The target is the bacterial very short patch repair endonuclease, which nicks DNA at T:G mismatches. The site combines an aromatic patch with arginine-rich helices and loops.

Target sequence: MTDTLTPAARSERMRQVRGKDTRPEMVVRRLAHRLGYRFRLHRRDLPGSPDLVFPARRAVIFVHGCFWHQHDCPRGARRPASNASYWHSKLARNVERDREARQRLESQGWRALVIWECEMRNADELSRRLTGFLGD

Starting minibinder, 94 residues: MSKKERIEFYKDRYIFAAGELAQKVKEIVGEDFAYDLFEIVVSDLEDPEVTLAQGAKQGFDAALEIIKEEGLEEELKEEIANLRKAYEEFVANQ

Computed backbone of the complex, before any changes:
Amino acid sequence: MTDTLTPAARSERMRQVRGKDTRPEMVVRRLAHRLGYRFRLHRRDLPGSPDLVFPARRAVIFVHGCFWHQHDCPRGARRPASNASYWHSKLARNVERDREARQRLESQGWRALVIWECEMRNADELSRRLTGFLGD
Amino acid sequence: MSKKERIEFYKDRYIFAAGELAQKVKEIVGEDFAYDLFEIVVSDLEDPEVTLAQGAKQGFDAALEIIKEEGLEEELKEEIANLRKAYEEFVANQ
């Protein structure tokens, strides 16, 4: 999680915009739980601070915002023109951190899956991706 | 009110105004776009590499540009005015 605000301040304001049940990481958490997988939410000792950690399966899941992590989709392609150098550097730094975290996780024997916010709309496809990644 | 308390007061008002704008965007367009816009406004307010004024400016400018690109300036006229007022008060009280 790459929050730039304190957790408490950001959490309170985000409730005004996005409902608790519709936050992307919550959608994935509930789905994984409904599918029967046991996971932990916070492992600060793991590279990139994955959103879900499945120790028994040596697997992690990142739930990425498309704009912030520069997903190849319409939302992820948006780039502010004002202060373009600043935004370019900020977003590029996120992508670099993502790459480094994945490499370190793999070197430690962890498998990693990235789920993008824009991929939340197809629940059946999301379920298939989770079960395919995590296994039975 | 101490200086630190004053800065926090105006920061909270700015974040609240951003939330009100995002709520209107959610009603007009959808939750995903509203969330991205809100995050763009507020993301740099806790970045230790920028001042609060710089962080606020970069978010405010980017958000207005995106609203204009989407053709929503008139529909969000009141919410933009409220956000601008909160922004100006926040910057003035750094």

All structures and binding outcomes here are predictions, with no measurements behind them. Each mutant of the binder is compared with the parent sequence, the best design so far.

## Mutant 1: A34G/E46Y

Should we worry that A34G/E46Y might harm binding? Yes, binding is predicted to worsen. In binder helix 2, A34 only grazes target V17, and E46 has no lasting contact. The mutant cannot be placed reliably on the target, so contacts offer no explanation, though glycine may destabilize the helix.

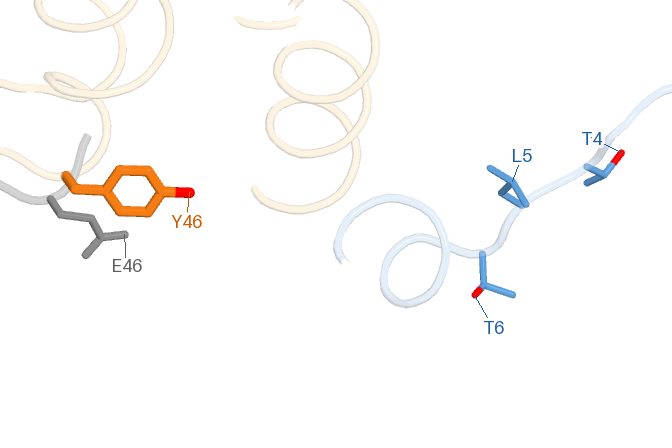
E46Y near target T4, L5 and T6, with the old side chain gray, the new one orange and target residues blue. Here and below, any dashes link polar atoms that lie close in one sampled model; the description keeps to bonds found in a majority of the models.

## Mutant 2: V42Y

Does V42Y make the binder stick better? No, predicted binding stays roughly where it was. Neither valine nor the larger tyrosine keeps hold of the target from this helix 2 position, and the parent sequence stands.

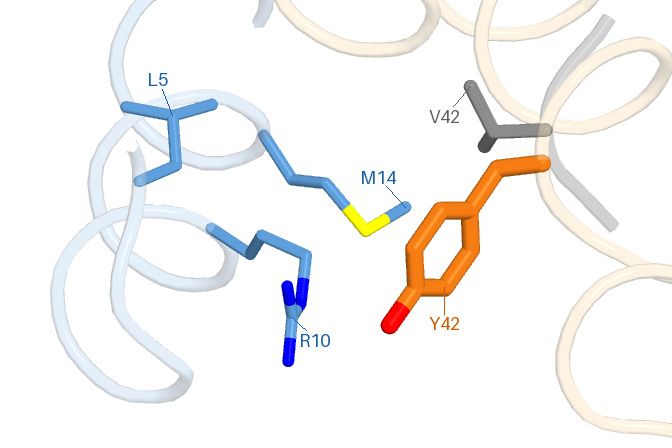
V42Y with target L5, R10 and M14.

## Mutant 3: Q58I

Does Q58I weaken or strengthen the grip? It greatly strengthens the predicted grip. On binder helix 3, glutamine rests against target N83 and Y86. Isoleucine keeps both and adds W87, probably because a branched hydrocarbon suits these rings better than a polar amide. Binder D47 and V50 also gain contacts with target Y86, while F38 and D44 lose some packing. Q58I is carried forward.

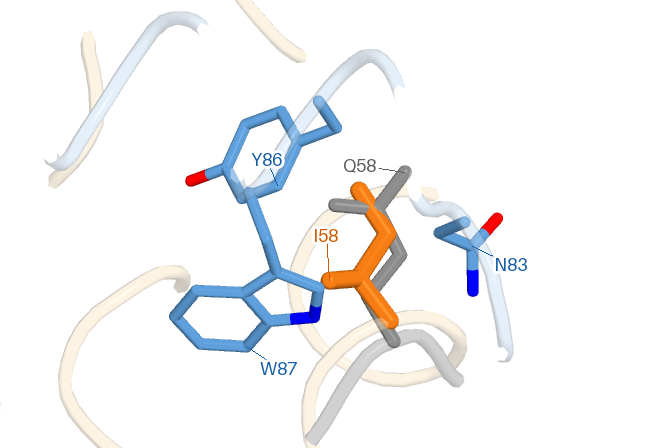
Q58I with target N83, Y86 and W87.

## Mutant 4: E65L

Is there reason to fear E65L? Yes, binding is predicted to become far worse. This helix 3 glutamate lies against target P80 and A81 and hydrogen-bonds to S82 and the backbone of A81 and S82. Leucine retains only the A81 packing. Its side chain cannot form hydrogen bonds, which likely explains the loss despite new bonds elsewhere.

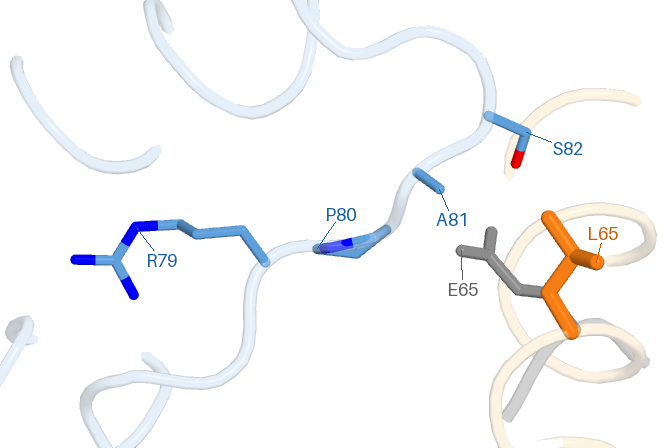
E65L with target R79, P80, A81 and S82.

## Mutant 5: D32Q/Y35W/D44L

Does D32Q/Y35W/D44L improve binding? No, computed binding is about the same. Along binder helix 2, Q32 trades salt bridges with target R18 and R75 for a hydrogen bond to E117. W35 adds target V17 to its R18 contact. L44 stays against target Y86 and reaches W87, but loses the Y86 hydrogen bond and K90 salt bridge. Gains and losses may cancel, and none of these mutations is kept.

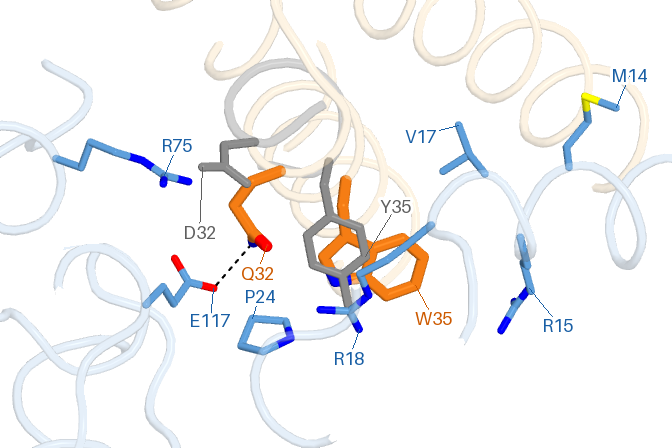
D32Q/Y35W with target V17, R18, R75 and E117.

## Mutant 6: D32Q

Does D32Q alone loosen or tighten the grip? It loosens the modelled grip. A hydrogen bond to target E117 again replaces the bridges to R18 and R75, suggesting that these arginines favor a negative partner. By inference, Y35W, D44L or both offset this cost in the previous mutant.

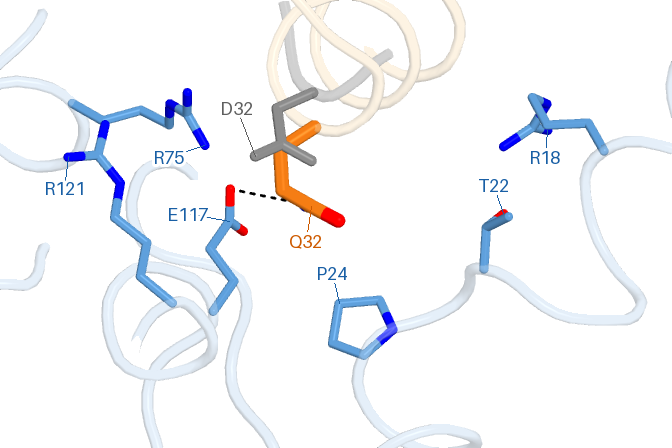
D32Q with target R18, R75, E117 and R121.

## Mutant 7: Q23L/F33L

Might Q23L/F33L spoil binding? No, it is expected to enhance it. On binder helix 1, Q23 only brushes target V17, whereas leucine settles against Q16 and V17. Position 33 on helix 2 skims target R78 either way. Binder F38 also gains packing with target R13, and binder D61 a hydrogen bond to target N83. Nonpolar contact at 23 is a plausible cause, but neither mutation is tested alone. Both join the parent sequence.

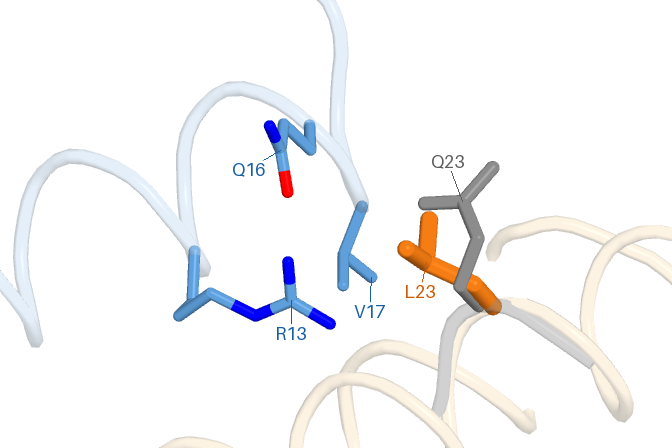
Q23L with target R13, Q16 and V17.

## Mutant 8: D12I

Does D12I help the binder hold on? No, predicted binding hardly moves. On helix 1, isoleucine keeps aspartate's contact with target L5 and adds A9. Binder E8 gains hydrogen bonds nearby, while binder I15 loses target R10. Extra contact with the target's N-terminal stretch seems to bring little, and D12 stays.

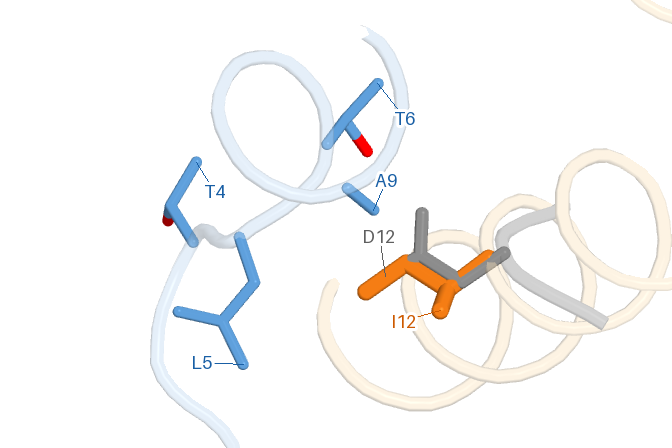
D12I with target T4, L5, T6 and A9.

## Mutant 9: I15M/Y35N/I58Q

Which way does I15M/Y35N/I58Q shift the grip? It weakens it in the prediction. Binder residue 15 moves from target R10 to M14, residue 35 keeps target R18 but loses M14, and residue 58 loses target W87. Undoing Q58I probably contributes, given its effect alone, but the shares of the other two are unknown.

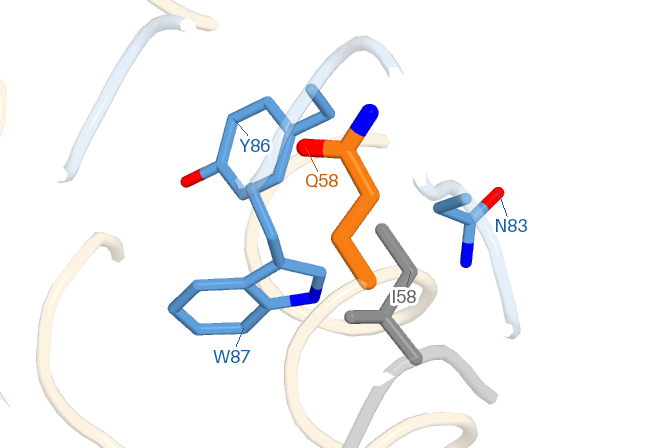
I58Q with target N83, Y86 and W87.

## Mutant 10: M1G/E8K

Should M1G/E8K worry us? No, it seems to leave predicted binding alone. The binder's first residue has no stable contact in either form, and position 8 on helix 1 only grazes target L5 with either charge. Neither mutation is kept.

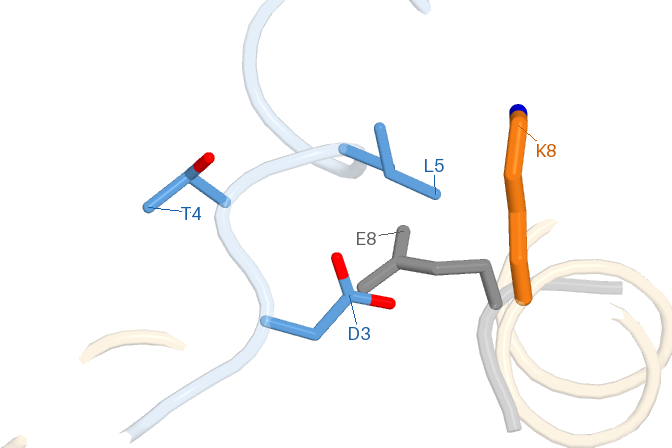
E8K with target D3, T4 and L5.

## Mutant 11: L33Q/E39I

Does L33Q/E39I give a tighter complex? No, computed binding gets worse. On binder helix 2, Q33 loses a faint contact with target R78, while I39 meets target M14 and W68 just as glutamate does. Binder A62 also parts from target W87. These small changes do not clearly explain the decline or single out either mutation.

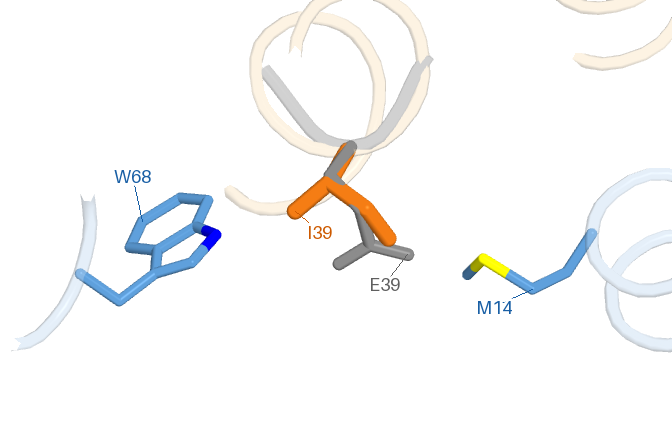
E39I with target M14 and W68.

## Mutant 12: D12Y

Does D12Y weaken or strengthen the hold? Neither, the predicted hold is essentially unchanged. Tyrosine leaves target L5 for P7 and R10, and binder F38 loses target R13. As with isoleucine, different contacts at this position bring no clear advantage, so aspartate remains.

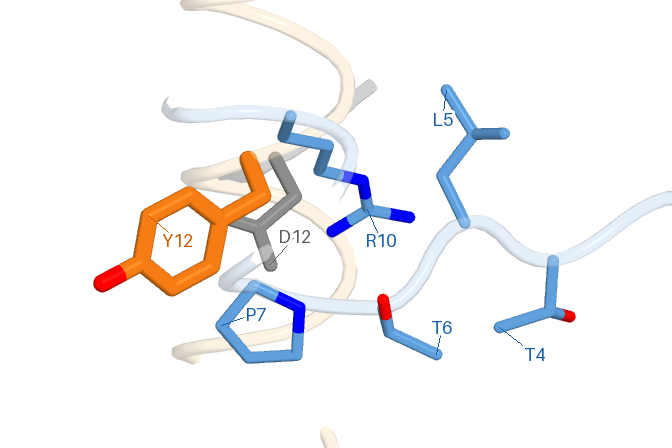
D12Y with target L5, P7 and R10.

## Mutant 13: A62L

Could A62L wreck binding? No, modelled binding appears undisturbed. On helix 3, leucine keeps alanine's contacts with target P80 and W87 and reaches F67. Target W87 meanwhile gains binder D44 but loses binder I40, so the added bulk may simply redistribute packing. The parent sequence keeps alanine.

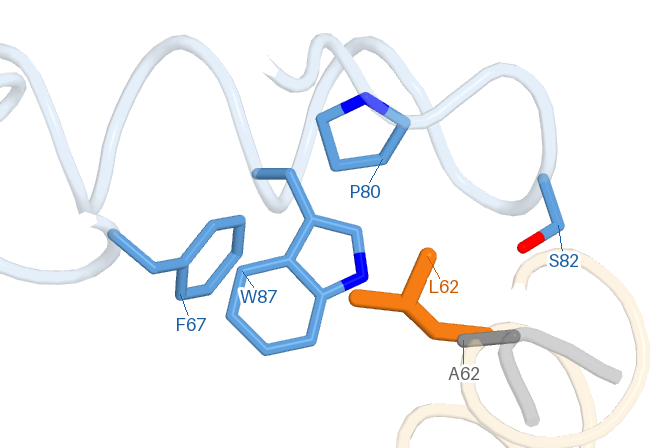
A62L with target F67, P80, S82 and W87.

## Mutant 14: M1L/I40W/V42D

Does M1L/I40W/V42D make the binder stick better? No, it makes predicted binding worse. Binder residue 1 still has no lasting contact. W40 keeps target F67, W68 and W87 and adds R78, while the previously unengaged position 42 forms a salt bridge to target R10. However, binder A62 loses target W87, and binder F16 loses target R13. Tryptophan may crowd the aromatic patch, though its effect is not isolated.

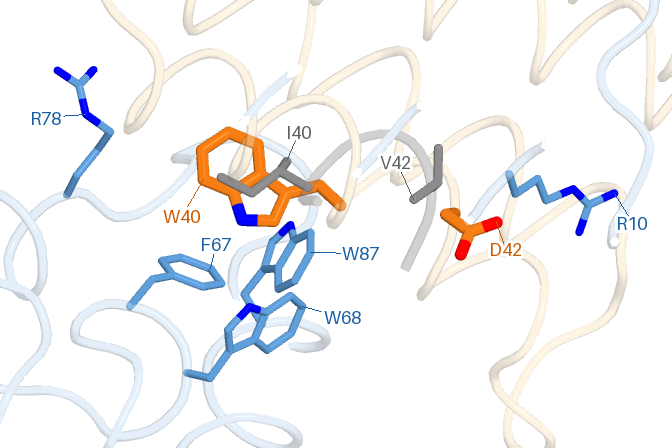
I40W/V42D with target R10, F67, W68, R78 and W87.

## Mutant 15: V42L/D44P/D61E

Does V42L/D44P/D61E loosen or tighten the grip? It tightens the computed grip. Binder L42 now brushes target M14, and E61 preserves aspartate's hydrogen bond to target N83. Near the end of helix 2, P44 gives up the hydrogen bond to target Y86 and the K90 salt bridge, and lies against both Y86 and W87. Binder D47 also gains packing with target Y86. A nonpolar residue at 44 may suit these rings, as mutant 5 hints, but the credit cannot be divided. All three mutations are carried forward.

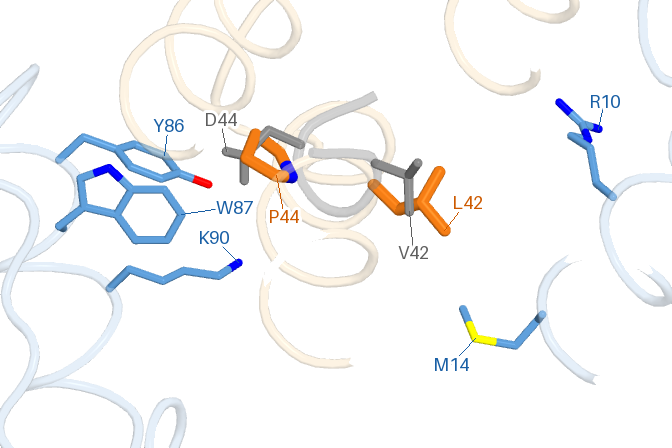
V42L/D44P with target R10, M14, Y86, W87 and K90.

## Mutant 16: F9D/I58K

Is F9D/I58K cause for concern? Yes, binding is predicted to worsen sharply. On binder helix 1, residue 9 only skims target T4, and now D3 too. K58 keeps target N83 and Y86 but loses W87, while binder D47 and V50 lose their packing against target Y86. Lysine's resemblance to glutamine here suggests that position 58 needs a nonpolar side chain, although F9D may share the blame.

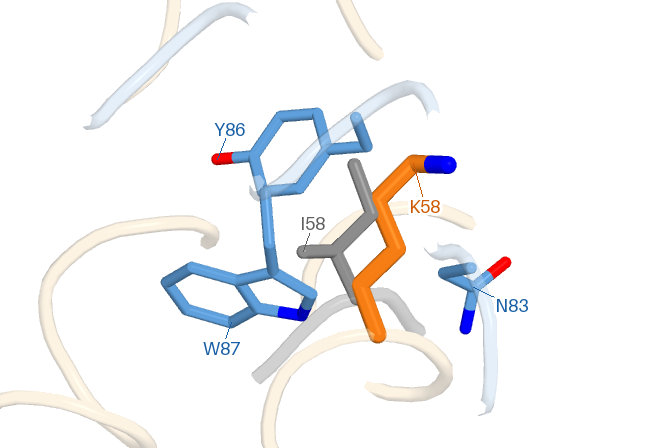
I58K with target N83, Y86 and W87.

## What the target wants

The best design is mutant 15, which carries Q23L/F33L/V42L/D44P/Q58I/D61E and is predicted to bind far better than the start.

Its sequence: MSKKERIEFYKDRYIFAAGELALKVKEIVGEDLAYDLFEIVLSPLEDPEVTLAQGAKIGFEAALEIIKEEGLEEELKEEIANLRKAYEEFVANQ

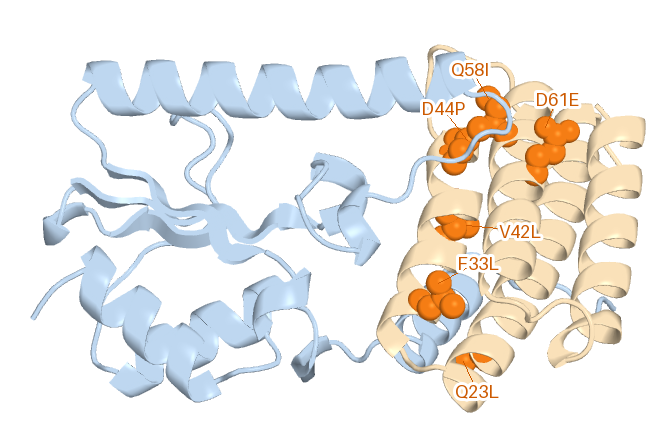
The whole final complex, with the target pale blue, the binder pale orange and side chains that differ from the start as orange spheres.

The predictions favor compact nonpolar side chains against target F67, Y86 and W87. Isoleucine at binder position 58 has the clearest support, with I40 and P44 alongside it. Binder L23 against target V17 also looks favorable, though the evidence at 23, 40 and 44 comes only from combined mutations.

Around this packing, the predictions favor specific polar partners: binder D32 for target R18 and R75, and binder E65 for hydrogen bonds to the target's A81–S82 loop. They argue against removing either acid or placing a polar residue at 58, and more tentatively against tryptophan at 40 or glycine at 34. The mutations tried at binder positions 1, 8, 12 and 62 offer little predicted gain, even where they add contacts.